# Reshaping a nanobody against a Mannheimia SH3 domain-containing protein

Our target was an SH3 domain-containing protein from Mannheimia, or possibly one domain of it. Its binding site combined strand, helix and loop residues, with acidic side chains among hydrophobic ones.

Target sequence: MKLKITVDHKGEGAFPLFKQGSKIHLGKECDRYPNWFSCEIAGYTTYVPRHFVAQGKLLCDYNPTELAVKKDEIVNLIELCYGWAIVERDKDVGWLPCDILISNI

Starting binder, a 122-residue nanobody: QVQLQESGGGSVQAGGSLTLSCAASGYTLTYRTMGWFRQAPGKENEGVAAISYLGSLITYADSVKGRFTISRDNAKDTVYLRMNSLKPEDTAIYYCASWRSYDNDPERVDYWGQGTQVTVSS

Computed backbone of the complex, before any changes:
């Protein structure tokens, strides 16, 4: 599914792929994005969806890196999660907030 | 050396059920859309079902809606197709497939399984 960017997004972070089963410590829930929690994992501080964590461990592979995009760029949808999307642009994969995405059918 | 291996195919009578499995070896299914395609004799390859990495996005062909269920277990790198109320027109070779972006286009597929035959007799 193709999506169109409505507002520039600078993209933050450069994280590795965290593997399923990795130890993760949850902090507090993000005020702006419900169900996203601050966390510490493998020496990094970032955010993680609530459903990705149980009993202090990651339930699936996860890379929290956000994609840097410009308005009117086209990306391909991979997944949706709590108001964010995993998208692909060419060979680059990353997260974007859904509120800057519209359908480009 | 990436391979998708289907299993669970076979012959059943109309109205019967089968569950297909697809296990990945040599790589993980991280951030991948998974799906099933089928090809009957003399017909083009047809998308049957697709499921996104976390399962929030699921698509079925109109001909199988309400009868087939796709699911995945990321811990086992395995995708399933539960097929109920099978009809003779469901007879085909069923292929497991893996690709990145969520769609149901065979041209977007990066990896194909070897196929498993499903035969539904009257």
């Amino acid at each position: 599914m193709k999506l169109k960017i409505t507002v520039d997004h600078k993209g933050e972070g450069a994280f590795p792929l965290f593997k399923q089963g990795s130890k993760i410590h949850l902090g507090k829930e993000c005020d702006r994005y419900p169900n996203w929690f601050s966390c510490e994992i493998a020496g990094y501080t970032t955010y993680v969806p609530r459903h990705f964590v149980a009993q202090g461990k990651l339930l699936c592979d996860y890379n929290p890196t956000e994609l840097a995009v410009k308005k009117d760029e086209i990306v391909n949808l991979i997944e949706l999660c709590y108001g964010w999307a995993i998208v692909e642009r060419d060979k680059d994969v990353g997260w974007l907030p859904c509120d800057i995405l519209i359908s480009n059918i | 050396q990436v391979q998708l291996q289907e299993s669970g195919g076979g012959s059943v009578q109309a109205g019967g059920s089968l569950t297909l499995s697809c296990a990945a070896s040599g790589y993980t299914l991280t951030y991948r859309t998974m799906g099933w395609f089928r090809q009957a004799p003399g017909k083009e390859n047809e998308g049957v079902a697709a499921i996104s990495y976390l399962g929030s996005l699921i698509t079925y062909a109109d001909s199988v809606k309400g009868r087939f269920t796709i699911s995945r277990d990321n811990a086992k790198d395995t995708v399933y197709l539960r097929m109920n109320s099978l009809k003779p027109e469901d007879t085909a070779i069923y292929y497991c497939a893996s690709w990145r972006s969520y769609d149901n286009d065979p041209e977007r597929v990066d990896y194909w399984g070897q196929g498993t035959q499903v035969t539904v007799s009257s």

Numbering here is sequential along each chain and follows no antibody scheme. Initially, the nanobody's CDR1 loop reached target D61, N63, I86 and V93. CDR2 gathered around target E79, while CDR3 met target M1, N76, L77, I78 and E88.

All structures and outcomes came from computational predictions assessed at the interface, and none was measured.

## 1. T30S, Y53W, S101T and R108K

The first candidate combined T30S, Y53W, S101T and R108K, and predicted binding was stronger than for the starting nanobody.

In CDR2, W53 gave up tyrosine's hydrogen bond to the target's D61 backbone but settled against F52, C60 and I86, keeping its own backbone bond to E79. In CDR1, S30 lost threonine's hydrogen bond to target D61. In CDR3, T101 added contact with target E88, while K108 left a positive charge near target K2.

Tryptophan's hydrophobic packing plausibly outweighed the lost bonds, although no substitution was isolated. This became the parent sequence, the best design so far and the base for further substitutions.

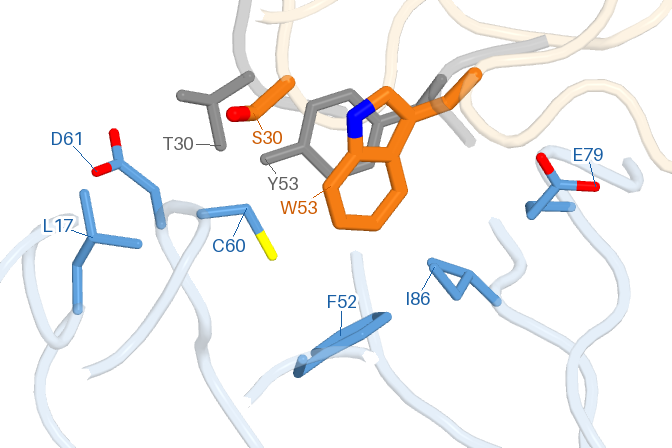
Y53W and T30S are shown with target F52, C60, D61, E79 and I86, with old side chains gray, new ones orange and target residues blue. Dashes in these pictures mark polar contacts in a single prediction; the discussion ignores those that don't recur across predictions.

## 2. Y102F

With Y102F in CDR3, predicted affinity rose. Both residues made backbone hydrogen bonds to the backbones of target M1 and L77, so the contacts did not explain the gain. Perhaps a ring without a hydroxyl better suited these hydrophobic neighbors. F102 joined the parent sequence.

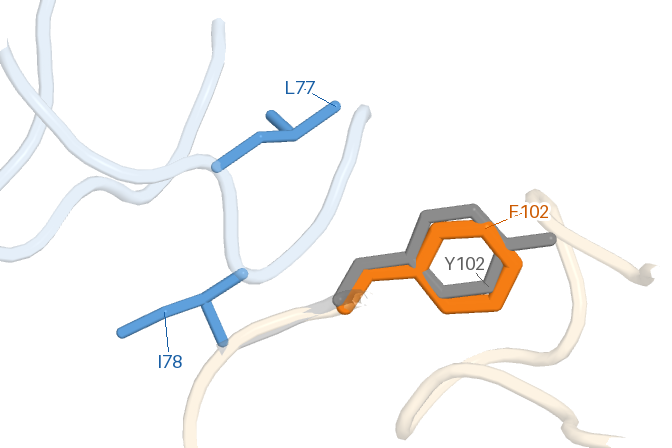
Y102F is shown beside target L77 and I78.

## 3. S52Y and D103V

Pairing S52Y with D103V had a strongly negative predicted effect. In the parent sequence, S52 of CDR2 hydrogen-bonded to target E79, while D103 of CDR3 only grazed target M1. The candidate could not be placed reliably on the target. Tyrosine may have crowded the space around E79, though valine could also have contributed.

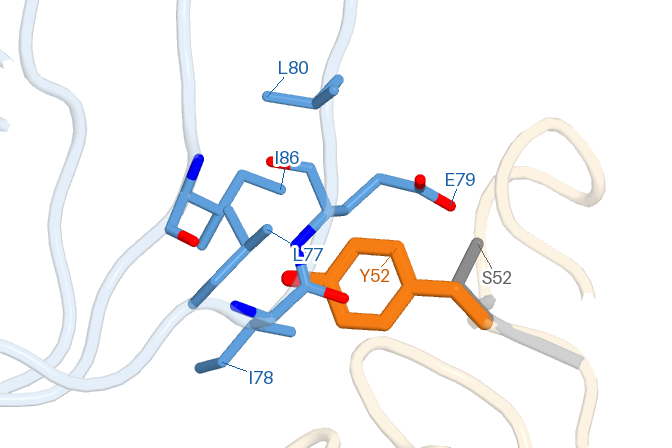
S52Y is laid onto the earlier design's pose, with target L77, I78, E79, L80 and I86.

## 4. T28I, G55S, S56D and T101I

Next came T28I, G55S, S56D and T101I, and predicted binding was far weaker. Previously, binder T28 had hydrogen-bonded to target D61, and S56 to target E79 and the L80 backbone. Binder G55 had brushed E79, and T101 had rested against target N76 and E88.

No dependable bound arrangement emerged. Placing aspartate beside the negative E79 was a plausible cause, but the four effects could not be separated.

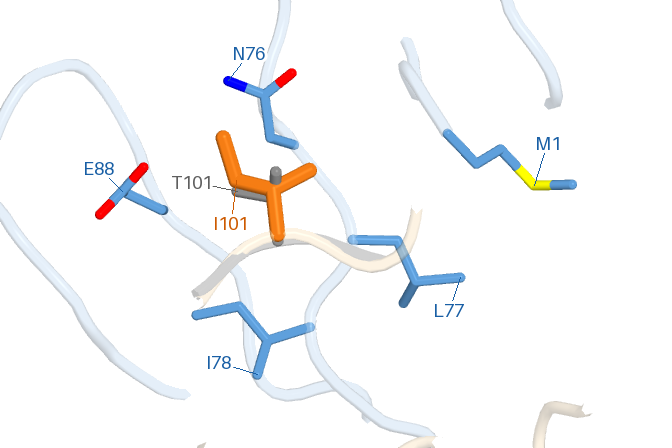
T101I appears with target M1, N76, L77, I78 and E88.

## 5. S52D and T101I

Predicted affinity fell sharply with S52D and T101I, and the binding geometry became uncertain. Aspartate replaced a hydroxyl bonded to target E79 with a charge likely to repel it. Isoleucine removed a hydroxyl beside the polar target residues N76 and E88. Either could have hurt.

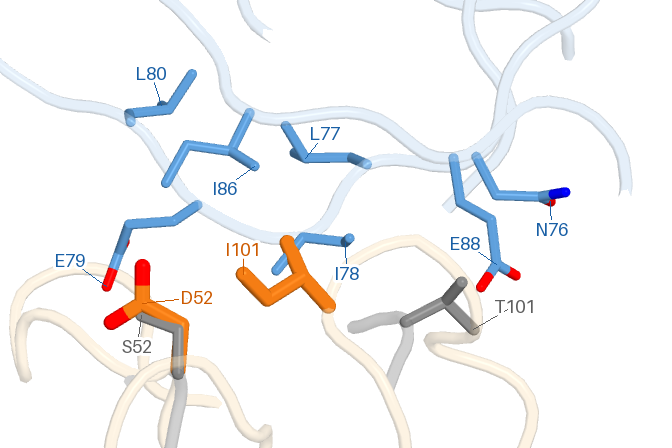
T101I and S52D are overlaid on the earlier design's pose, near target N76, E79 and E88.

## 6. S52K

S52K alone made predicted binding much weaker, leaving no trustworthy model of the complex. Lysine might have seemed a natural partner for target E79, yet opposite charge did not make up for losing serine. The likely lesson was that this position needed a short hydrogen-bond donor, which also fitted the tyrosine and aspartate results.

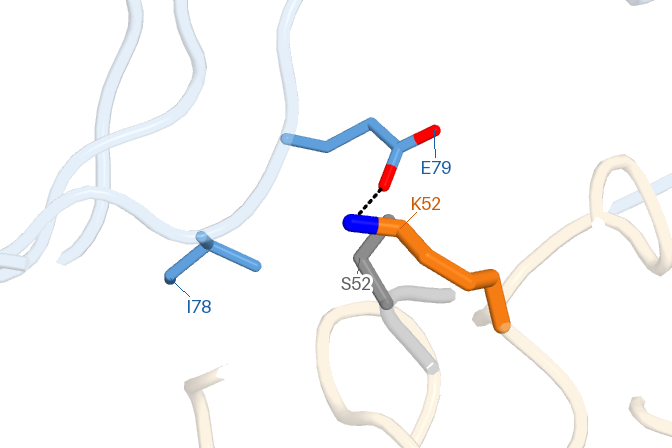
S52K is shown with target I78 and E79.

## 7. D105E

The predicted effect of D105E was neutral. This CDR3 substitution lengthened the side chain while preserving its charge, and neither version made sustained contact with the target. The parent sequence kept D105.

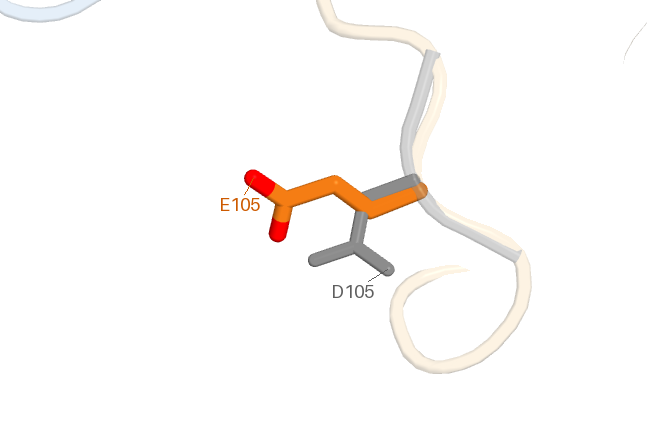
D105E is shown with no target residue close enough to draw.

## 8. S52T and F102L

For S52T with F102L, predicted affinity fell steeply. Binder T52 still hydrogen-bonded to target E79, and L102 kept the backbone bonds to target M1 and L77, so the contacts offered no explanation. Threonine's extra methyl group or the missing aromatic ring might have spoiled the fit.

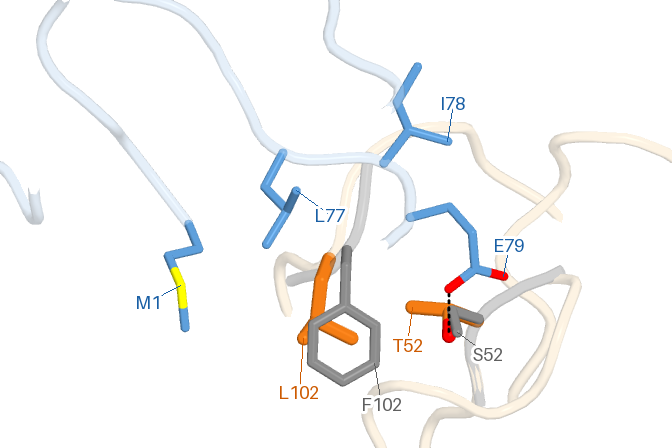
F102L and S52T appear with target M1, L77, I78 and E79.

## 9. F102Q

On its own, F102Q had a large negative predicted effect. The backbone bonds to target M1 and L77 again survived, so they were not the whole story. A flexible, polar glutamine probably suited this setting less well than a flat, nonpolar ring, consistent with phenylalanine's earlier advantage over tyrosine.

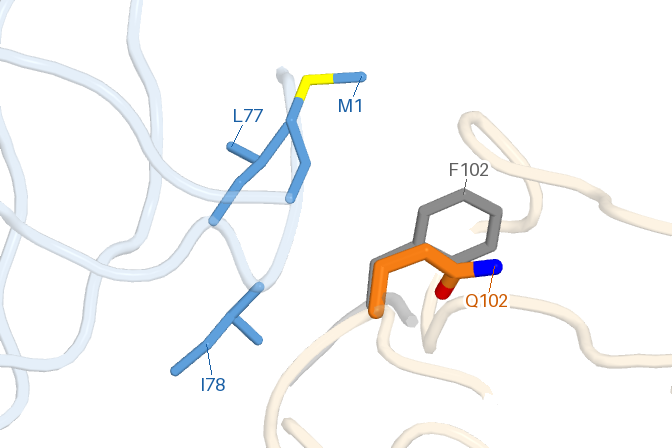
F102Q is drawn beside target M1, L77 and I78.

## 10. S56A and L57F

The CDR2 substitutions S56A and L57F gave weaker predicted binding. Alanine lost serine's hydrogen bonds to target E79 and the L80 backbone, while F57 lay against target L77 and L80 as leucine had.

Elsewhere, binder S30 gained a hydrogen bond to the target's D61 backbone and W53 gained packing against E79, while R100 lost packing against E88. The missing hydroxyl at position 56 was the likeliest cost, though it was not tested alone.

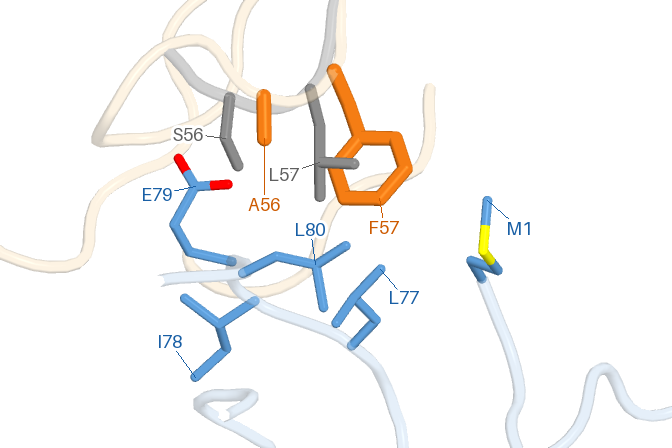
L57F and S56A are shown with target L77, E79 and L80.

## 11. N104L and P106V

Together, N104L and P106V had a positive predicted effect. Neither CDR3 position touched the target consistently before or after, leaving the gain unexplained by contacts. Replacing a polar asparagine and a rigid proline may have altered the loop's preferred shape. Both substitutions entered the parent sequence.

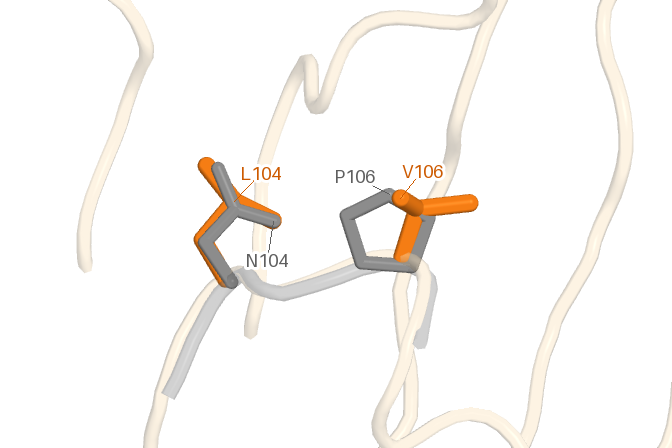
N104L and P106V are shown without target residues, as none lies near enough.

## 12. Y27A, S52R, R100K and F102V

This candidate carried Y27A, S52R, R100K and F102V, and its predicted binding was far weaker, with no credible placement on the target.

Binder Y27 had made no lasting contact, whereas R100 had lain against target I78 and V93 and formed a salt bridge with E88. The candidate also lost the serine bonded to target E79 and the ring at position 102. Earlier single substitutions made those last two changes the leading suspects.

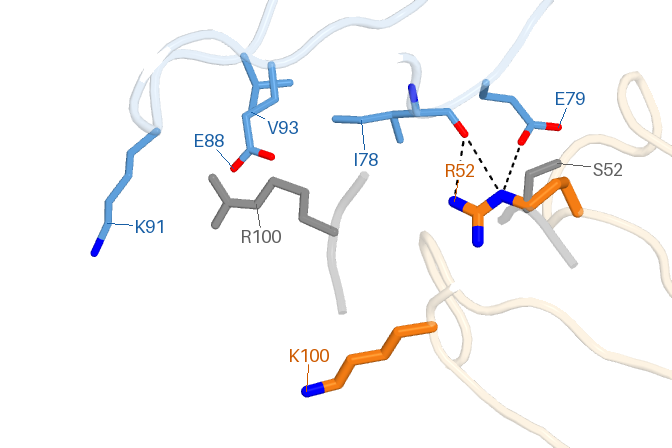
S52R and R100K appear with target I78, E79, E88, K91 and V93.

## 13. Y31R and D103Y

With Y31R and D103Y, predicted affinity fell a long way. In CDR1, Y31 had hydrogen-bonded to the target's N63 backbone and leaned against I86, while binder D103 had scarcely reached target M1. The new complex was too uncertain to interpret. Arginine may have been a poor replacement for a ring tipped with a hydroxyl, but D103Y could not be cleared.

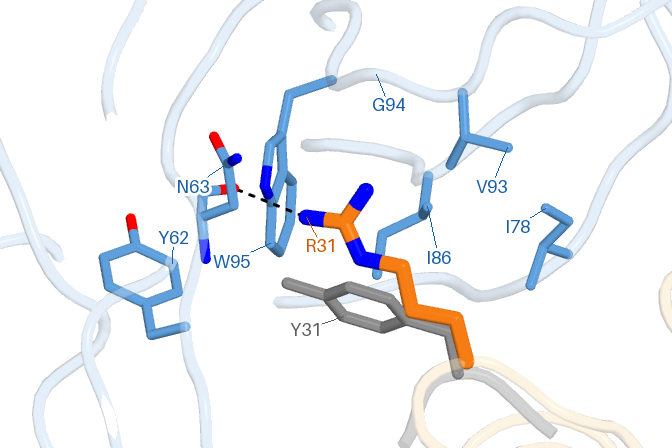
Y31R is shown among target Y62, N63, I86, V93 and W95.

## 14. Y27R and R100K

Y27R and R100K left predicted binding essentially unchanged. Binder position 27 still made no persistent contact. K100 preserved the salt bridge to target E88 and the contact with I78, while trading packing against V93 for packing against E88. This suggested that either long, positive side chain could serve. Neither substitution was carried forward.

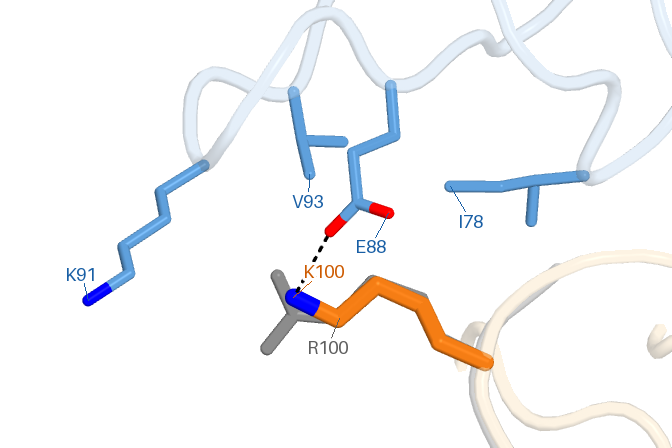
R100K is drawn with target I78, E88, K91 and V93.

## 15. S30G and Y31F

The predicted effect of S30G with Y31F was strongly negative. Binder F31 kept contact with target I86 and added F52, but lost the hydrogen bond to the N63 backbone. G30 lost serine's faint contact with target D61, and binder W53 no longer packed against I86.

Unlike the hydroxyl at position 102, this one had a bonding partner on the target, which may explain the contrast. Glycine could also have loosened CDR1.

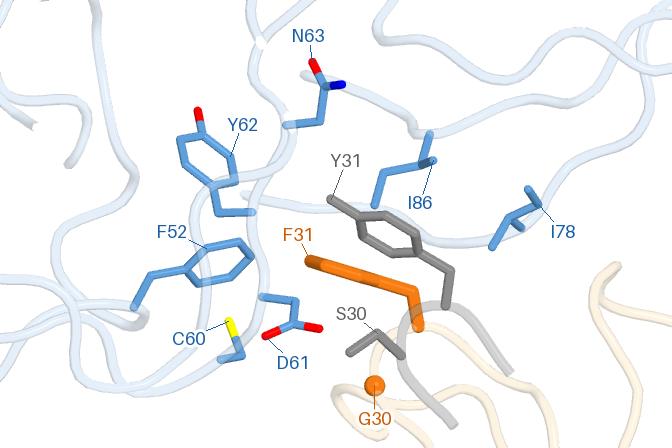
Y31F and S30G appear with target F52, D61, N63 and I86.

## 16. L54V

With L54V in CDR2, predicted affinity fell. Valine retained the packing against target F52 and E79 and the backbone hydrogen bond to E79. Binder S30 even gained packing against target D61, and G55 a backbone bond to E79. These contacts did not account for the decline, though the shorter valine may have filled the space less well. The parent sequence kept L54.

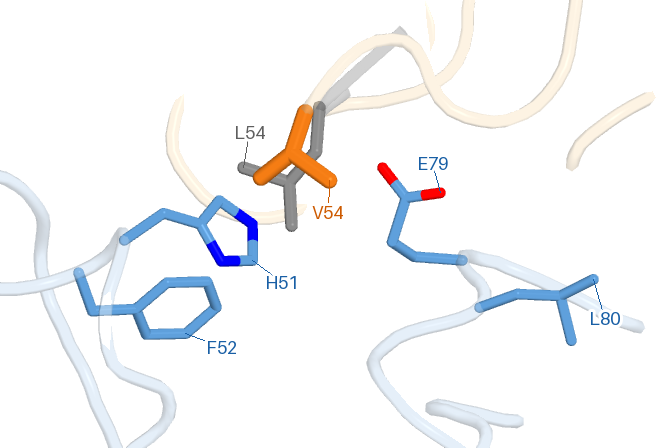
L54V is shown beside target H51, F52, E79 and L80.

## The best design and what the target favored

Candidate 11 was the best overall, carrying T30S, Y53W, S101T, Y102F, N104L, P106V and R108K. Its predicted binding was far stronger than the starting nanobody's, and its interface was modelled with confidence.

Final sequence: QVQLQESGGGSVQAGGSLTLSCAASGYTLSYRTMGWFRQAPGKENEGVAAISWLGSLITYADSVKGRFTISRDNAKDTVYLRMNSLKPEDTAIYYCASWRTFDLDVEKVDYWGQGTQVTVSS

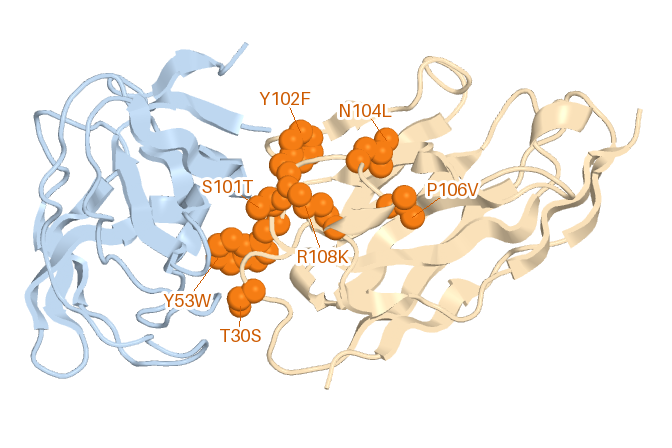
The whole final complex is shown with the target pale blue, the binder pale orange and side chains that differ from the start as orange spheres.

The predictions favored a binder that held target E79 with small hydroxyl side chains, S52 and S56, and with the backbone at positions 53 and 54. Around these, they favored hydrophobic packing: binder W53 against target F52, C60 and I86, L54 against F52, and L57 against L77 and L80.

In CDR1, they favored keeping Y31, its ring on target I86 and its hydroxyl at the N63 backbone. In CDR3, the preferred pattern was a positive residue at 100 for target E88, T101 beside target N76, and phenylalanine at 102, its backbone paired with target M1 and L77. Binder L104 and V106 helped as a pair, apparently indirectly.

The predictions argued most directly against lysine at binder position 52, valine at 54 and glutamine at 102. The combined substitutions also cautioned against bulk at 52, acidic residues near target E79, and removing the hydroxyls at 31 and 56.